Side-chain swaps in a nanobody against a fungal ankyrin repeat protein

The target, an ankyrin repeat-containing domain protein from Hypocreomycetidae, possibly just one domain: MDPDNDRFPLHTAAREGRATVAEALLKADPKLSQRKDDDGRFPIHWAASSNNLDIMLLLANQRSFDADVQDDSGWSPLMISASVPDSEAILKLLIQRDADINLKNTSGQVNTPLTSPPQPLHG

The starting nanobody: QVQLVESGGGLVQAGGSLRLSCAASGSISSNYLMGWYRQAPGKQRELVAAISSSGFTYYADSVKGRFTLSRDNAKNTVYLQMNSLKPEDTAVYYCNVKGKNEYWGQGTQVTVSS

Co-folded model of the target and the binder:
Amino acid sequence: MDPDNDRFPLHTAAREGRATVAEALLKADPKLSQRKDDDGRFPIHWAASSNNLDIMLLLANQRSFDADVQDDSGWSPLMISASVPDSEAILKLLIQRDADINLKNTSGQVNTPLTSPPQPLHG
Amino acid sequence: QVQLVESGGGLVQAGGSLRLSCAASGSISSNYLMGWYRQAPGKQRELVAAISSSGFTYYADSVKGRFTLSRDNAKNTVYLQMNSLKPEDTAVYYCNVKGKNEYWGQGTQVTVSS
């Protein structure tokens, strides 16, 4: 990605695991964590799908952090992380930042539209 | 199987300092968070501070600027330096490791008197 033409640099850093870049971006403009990109995702969704624990921790440190925020396809970070290999640390962090009652839709409601996931992981 | 041993709690007057330590033994995955939760009577357990295996840290807003989490990798130990303590910091503090599995310490009481 060309950084000079990147409209969504925090999203790119979250997907690619560039935690030092993400930290600098958030320090300069915390509102970047609250933007949706052209795929309808917030940076937290990319951190989840790419299993980037350092990025997830940086996002969790933001005042605006919402572990249950859904992308345009209805996926929460927890739903995305549940489909990603080796994501146990992120899963546990997300669950413990929100009460389990707030995550009941992610814990097995097979009849909801949210069981038809968007693309959970990119190569 | 990770075993967590906490120490350093106690009674201190407001404005004082305490240093908590948590030594982890056993095998920890390469992708983990280690840190501290606290729970006051009648309240939900809350994350106070955490450090990733890469060294990135998190602090709850209520403790930023007063608490510092550090890690000694050679000893698999994290330290929570708690300065400018307030009565509101009174709680049981639990060491926690999140990786492939999750582990909790037994808890250490911190009491801050006015």
């Amino acid at each position: 990605m060309d950084p000079d033409n990147d409209r969504f640099p925090l999203h790119t850093a979250a997907r690619e695991g560039r935690a030092t870049v993400a930290e600098a971006l958030l320090k300069a403009d915390p509102k970047l964590s609250q933007r949706k990109d052209d795929d309808g995702r917030f940076p937290i969704h990319w951190a989840a799908s790419s299993n980037n624990l350092d990025i997830m921790l940086l996002l969790a440190n933001q005042r605006s952090f919402d572990a249950d925020v859904q992308d345009d396809s209805g996926w929460s970070p927890l739903m995305i992380s549940a489909s990603v290999p080796d994501s146990e640390a992120i899963l546990k962090l997300l669950i413990q930042r929100d009460a389990d009652i707030n995550l009941k839709n992610t814990s097995g409601q097979v009849n909801t539209p949210l069981t038809s996931p968007p693309q959970p992981l990119h190569g | 199987q990770v075993q967590l041993v906490e120490s350093g709690g106690g009674l201190v007057q407001a404005g004082g300092s305490l240093r908590l330590s948590c030594a982890a033994s056993g095998s920890i995955s390469s992708n983990y968070l280690m840190g501290w939760y606290r729970q006051a009577p009648g309240k939900q357990r809350e994350l106070v501070a955490a450090i990733s295996s890469s060294g990135f840290t998190y602090y709850a807003d209520s403790v930023k600027g007063r608490f510092t989490l550090s890690r000694d990798n050679a000893k698999n130990t994290v330290y929570l330096q708690m300065n400018s303590l307030k009565p509101e910091d009174t709680a049981v503090y639990y060491c926690n490791v999140k990786g492939k599995n999750e582990y909790w310490g037994q808890g250490t009481q911190v009491t801050v008197s006015s």

The site is mostly helical. The target's Ala19, Leu53, Leu57, Leu58 and Leu93 offer nonpolar surface, alongside its polar Asp54, Asn61, Lys92, Gln96 and Arg97. Numbering is sequential along each chain, rather than by an antibody scheme, and residues belong to the nanobody unless assigned to the target. All structures and changes in binding come from computation, not experiment. Each mutant is built from and compared with the current lead, initially the starting nanobody.

1. What does Y58M do in CDR2? Predicted affinity decreases sharply. Tyr58 lies against the target's Leu57, Ala60, Asn61 and Arg97, whereas the mutant cannot be placed reliably. In the starting design, a flexible methionine alone may not replace that broad ring.

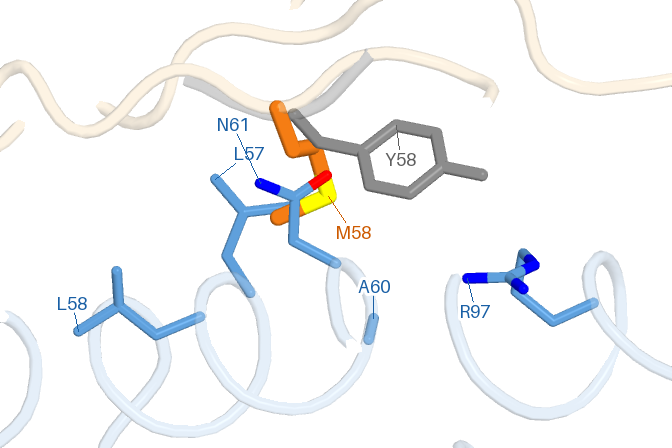
Y58M overlaid on the earlier pose near target Leu57, Asn61 and Arg97, with the old side chain gray, the new one orange and target residues blue. Each close-up shows one of several predicted models, with close polar atoms joined by dashes; some don't hold up in repeat predictions, and the text doesn't count them.

2. How does E102D fare in CDR3? It is strongly disfavored by the calculation. Glu102 rests against the target's Lys92, and the mutant's position is uncertain. Aspartate keeps the charge but is one carbon shorter, so reach may matter.

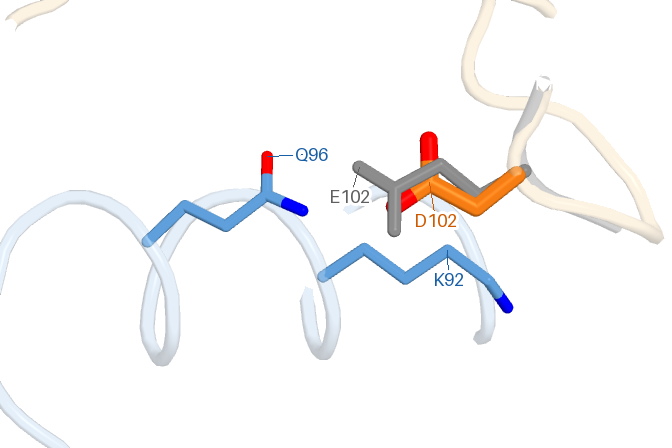
E102D overlaid on the earlier pose, with target Lys92 and Gln96.

3. What follows from T57S/Y58K in CDR2? Computed binding goes far down, with no dependable pose. Thr57 only grazes the target's Leu57 and Asn61. Trading the Tyr58 ring for a positive charge near the target's Arg97 is the likelier cause, though the swaps are not separated.

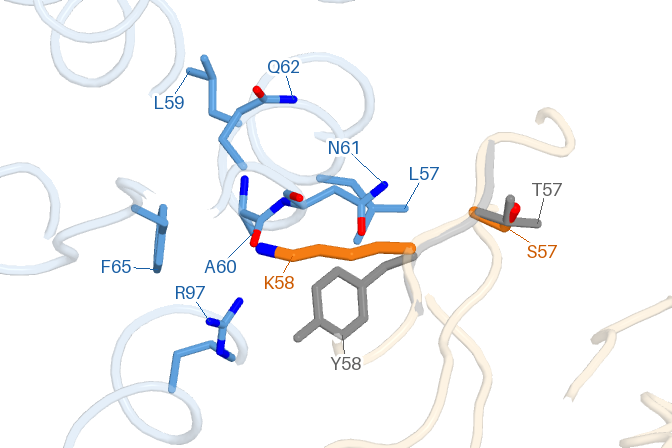
T57S/Y58K overlaid on the earlier pose, near target Leu57, Asn61 and Arg97.

4. What about K98R in CDR3? Predicted binding is reduced. Lys98 lies along the target's Lys92 and hydrogen-bonds to its Gln96, but the mutant finds no clear placement. Arginine's broad charged tip may sit poorly beside a target lysine.

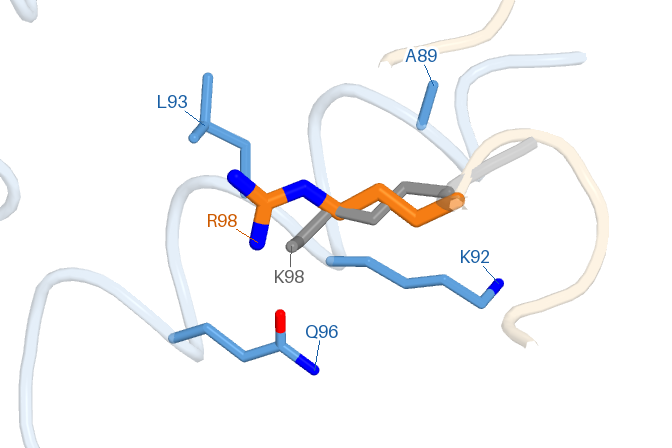
K98R overlaid on the earlier pose, with target Ala89, Lys92 and Gln96.

5. How does Y32R/A50G compare? It is a much poorer predicted binder, with no settled pose. Tyr32 in CDR1 brushes the target's Leu53, and Ala50 in CDR2 brushes its Leu57. Such light contacts hardly explain the drop; either residue might support the nanobody's own shape.

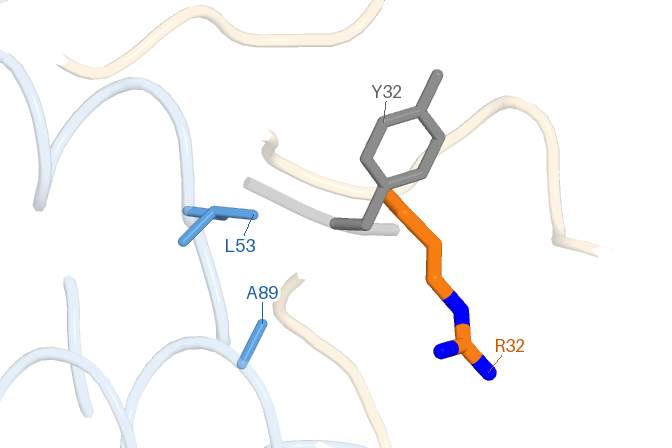
Y32R overlaid on the earlier pose, with target Leu53 and Ala89.

6. What is the effect of F56L in CDR2? Predicted affinity decreases steeply. Phe56 spans the target's Ala19, Glu23, Asp54 and Leu58, while the mutant gives no trustworthy complex. Leucine is also nonpolar, but probably covers this patch less well than a flat ring.

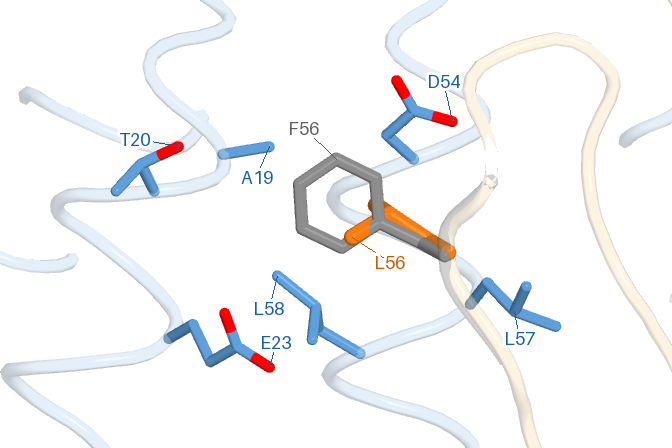
F56L overlaid on the earlier pose, near target Ala19, Glu23, Asp54 and Leu58.

7. Where does L33G/Y58R lead? Computed binding goes down heavily, and the pose is unresolved. Leu33 in CDR1 nestles against the target's Leu53, Leu57 and Leu93. Glycine removes that side chain, while Arg58 would bring like charge toward the target's Arg97. Either could be costly.

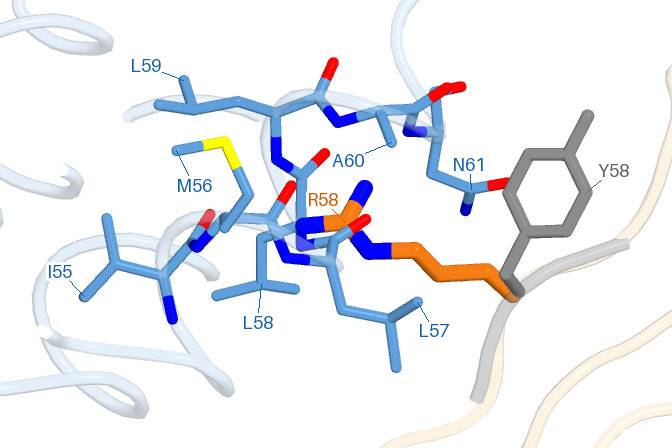
Y58R overlaid on the earlier pose, near target Leu57, Ala60 and Asn61.

8. Does N96T, at the base of CDR3, matter? The calculation disfavors it, and the mutant lacks a reliable placement. Asn96 has no consistent contact with the target in the current lead, so the contacts leave this unexplained.

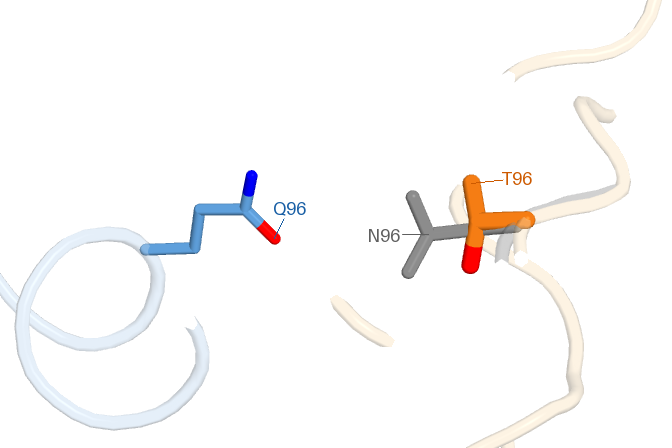
N96T overlaid on the earlier pose, with target Gln96.

9. What happens with Y59G in CDR2? Predicted binding is reduced, leaving the pose in doubt. Tyr59 hydrogen-bonds through its backbone to the target's Asn61. Glycine has the same backbone groups, but its flexibility may loosen the strand that presents them.

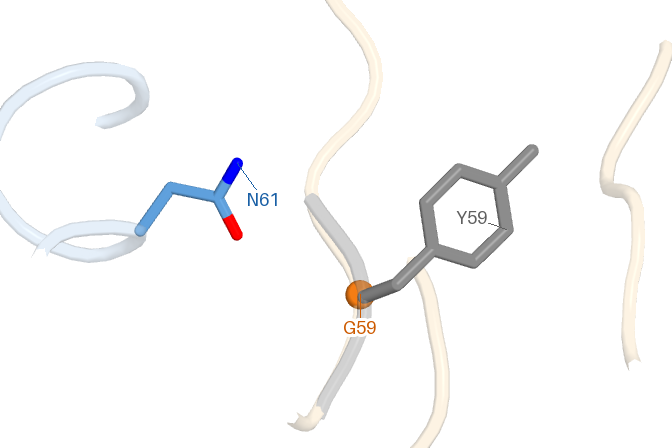
Y59G overlaid on the earlier pose, with target Asn61.

10. And S54G/F56W, both in CDR2? This mutant is a poorer predicted binder with no well-defined pose. It removes the Ser54 hydroxyl that hydrogen-bonds to the target's Asp54 and enlarges the ring beside the target's Ala19 and Leu58. Lost bonding, crowding or both could be responsible.

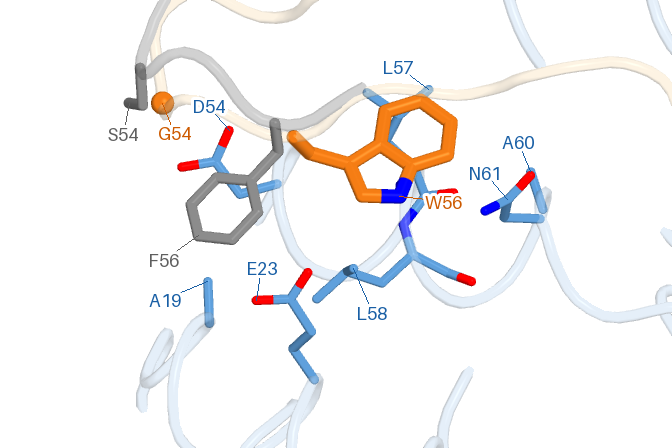
S54G/F56W overlaid on the earlier pose, near target Ala19, Asp54 and Leu58.

11. How does Y58V perform? Predicted affinity decreases greatly, and no convincing complex emerges. Short, branched valine probably cannot stretch from the target's Leu57 to its Arg97 as Tyr58 does.

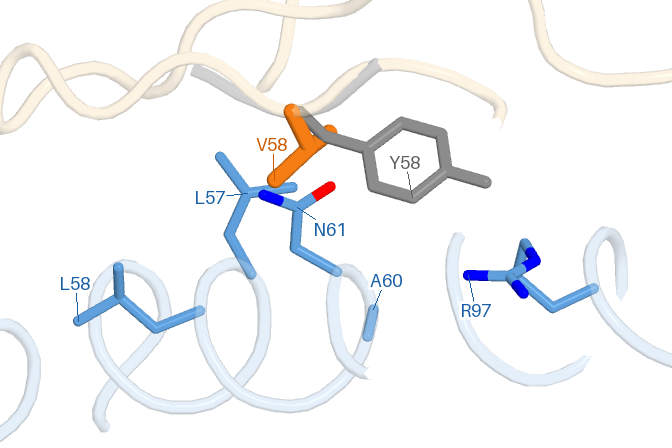
Y58V overlaid on the earlier pose, near target Leu57, Asn61 and Arg97.

12. What comes of L33F/K100N? It is heavily disfavored by the calculation and cannot be positioned with confidence. Phenylalanine may crowd the three target leucines that Leu33 meets. In CDR3, Lys100 only skims the target's Glu88, but losing its charge could contribute too.

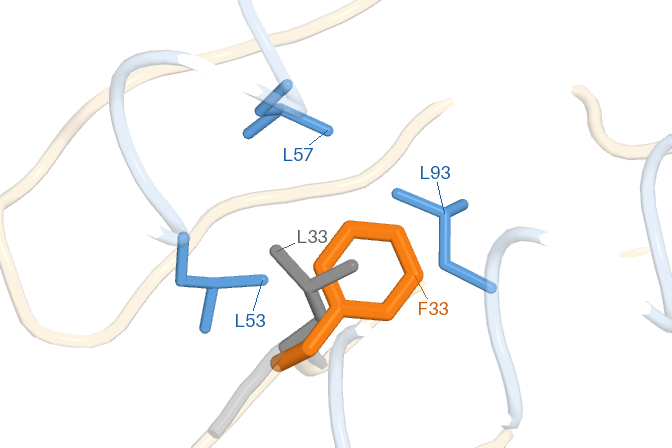
L33F overlaid on the earlier pose, with target Leu53, Leu57 and Leu93.

13. What does K98F change? Predicted binding is greatly improved, and this mutant becomes the current lead. Lys98 touches the target's Lys92 and hydrogen-bonds to its Gln96; Phe98 gives up that bond and lies against the target's Ala89 and Lys92. The ring plausibly covers the alanine and the lysine's hydrocarbon stem while removing charge repulsion. The gain comes even though Tyr58 loses its packing against the target's Leu57.

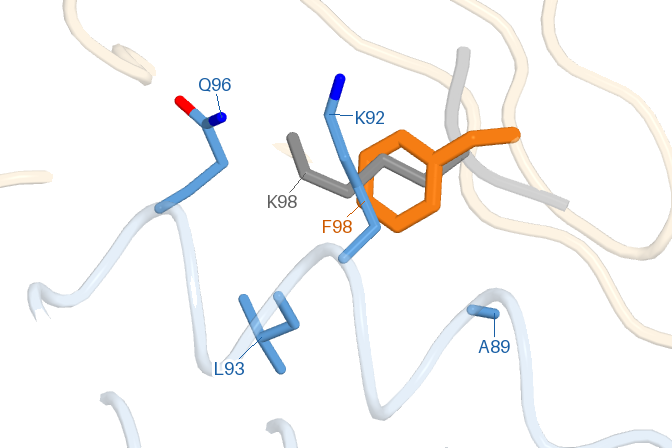
K98F with target Ala89, Lys92, Leu93 and Gln96.

14. With Phe98 in place, how does Y58K do? Computed binding goes down sharply. Tyr58 now rests on the target's Ala60 and Arg97, and the mutant has no credible pose. Here lysine is the only swap, strengthening the inference that positive charge suits this spot poorly.

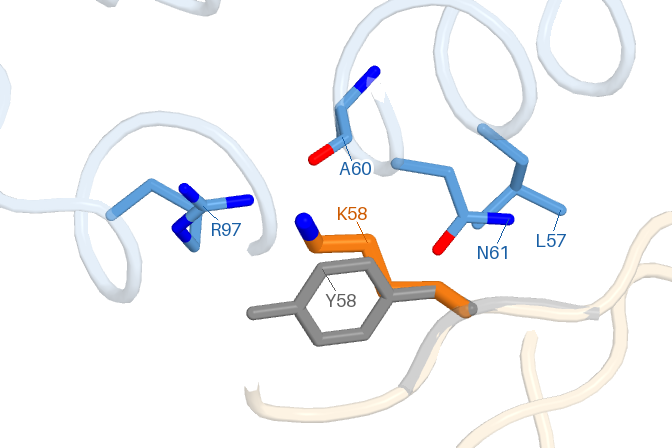
Y58K overlaid on the earlier pose, near target Ala60 and Arg97.

15. What is the result of S52F in CDR2? It gives a far poorer predicted binder whose placement is uncertain. Ser52 hydrogen-bonds to the target's Asp54. Phenylalanine cannot replace that hydroxyl and probably crowds the acid.

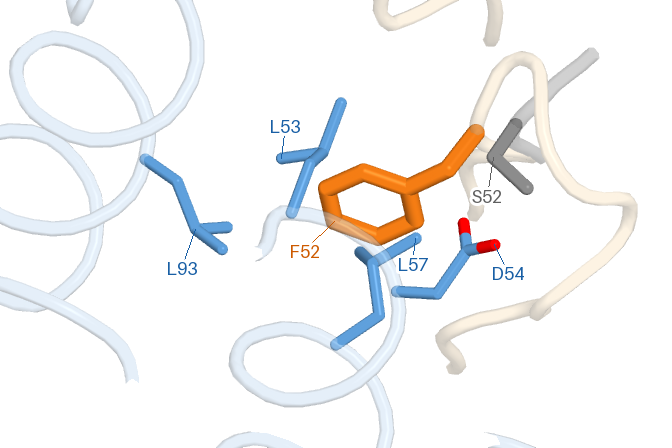
S52F overlaid on the earlier pose, near target Leu53, Asp54 and Leu57.

16. How about N31I in CDR1? Predicted affinity decreases. Asn31 lightly touches the target's Asn51, Leu53, Asp86 and Ala89, whereas Ile31 makes no lasting contact. This partly polar edge may suit an amide better than a hydrocarbon.

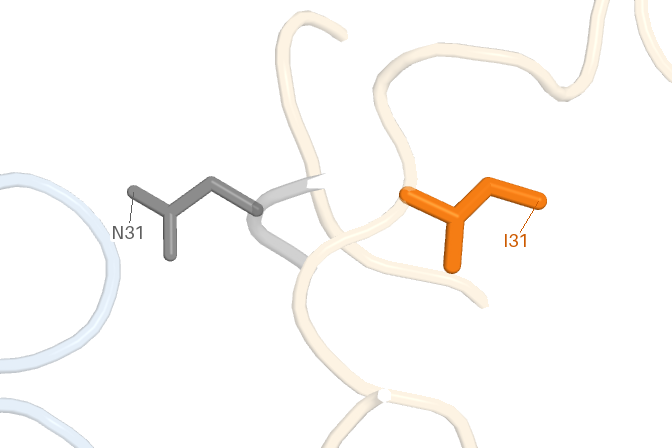
N31I, with the old binder overlaid on the new pose and no target residue near enough to draw.

17. What does Y58M/Y59V bring? Predicted binding is improved, so it becomes the current lead, retaining Phe98. Where Tyr58 meets the target's Ala60 and Arg97, Met58 meets its Leu57, Asn61 and Arg97. Tyr59 only grazes the target's Asn61, but Val59 forms a backbone hydrogen bond to it, while Thr57 loses one. Valine favors extended strands and may help position methionine. Since Y58M alone greatly reduces predicted binding in the starting design, context seems to matter, and neither swap can take sole credit.

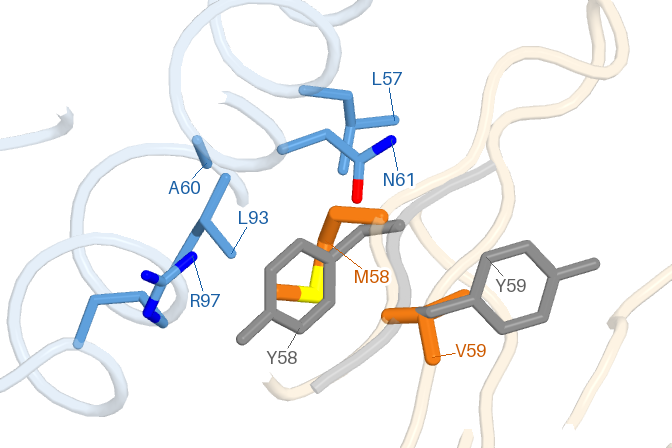
Y58M/Y59V with target Leu57, Ala60, Asn61 and Arg97.

18. What do the swaps V59I/F98G do together? Computed binding goes down. Ile59 keeps the backbone bond to the target's Asn61. Phe98 covers the target's Glu88, Ala89 and Lys92, but Gly98 merely brushes that alanine. Glu102 gains packing against the target's Lys92, while Met58 loses its packing against the target's Leu57. The missing ring is the likelier cause, though it is not isolated.

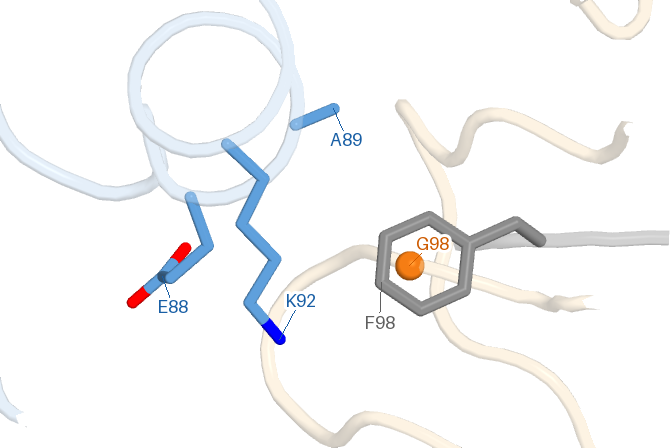
F98G with target Glu88, Ala89 and Lys92.

The best design overall is mutant 17, carrying Y58M/Y59V/K98F. It is a far better predicted binder than the start, with a confidently modelled interface.

Its sequence: QVQLVESGGGLVQAGGSLRLSCAASGSISSNYLMGWYRQAPGKQRELVAAISSSGFTMVADSVKGRFTLSRDNAKNTVYLQMNSLKPEDTAVYYCNVFGKNEYWGQGTQVTVSS

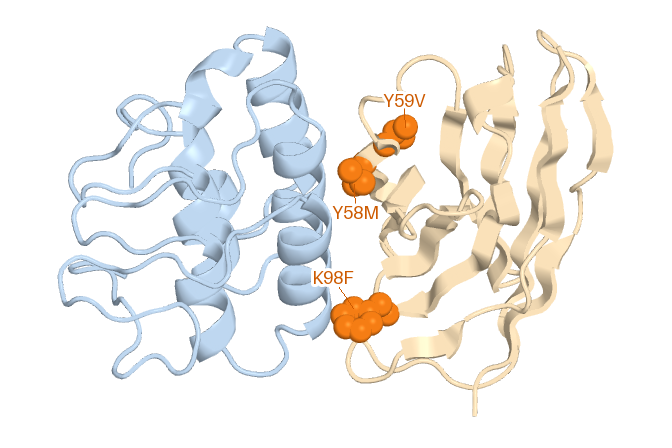
The final complex, with the target pale blue, the nanobody pale orange and side chains that differ from the start as orange spheres.

So what does this target want from a binder? The predictions favor nonpolar side chains of the appropriate size: Phe98 over the target's Ala89 and Lys92, Phe56 over its Ala19 and Leu58, and Leu33 against its Leu53 and Leu57. Position 58 needs enough reach to meet the target's Arg97, supplied by tyrosine or, alongside Val59 and Phe98, by methionine.

Polar contacts surround this packing. In the final model, the small hydroxyl side chains of Ser52 and Ser54 hydrogen-bond to the target's Asp54, and the Val59 backbone to its Asn61. Asn31 and Lys100 engage the target's Asp86, while Asn96 and Glu102 engage its Lys92, the two charged residues forming salt bridges.

The predictions argue against positive charge at 58 or 98, valine at 58, leucine at 56, a bulky ring at 52, glycine at 59, a shorter acid at 102, and isoleucine or threonine replacing Asn31 or Asn96, respectively. Shrinking or enlarging Leu33 also looks unfavorable, though it is only tested alongside other swaps.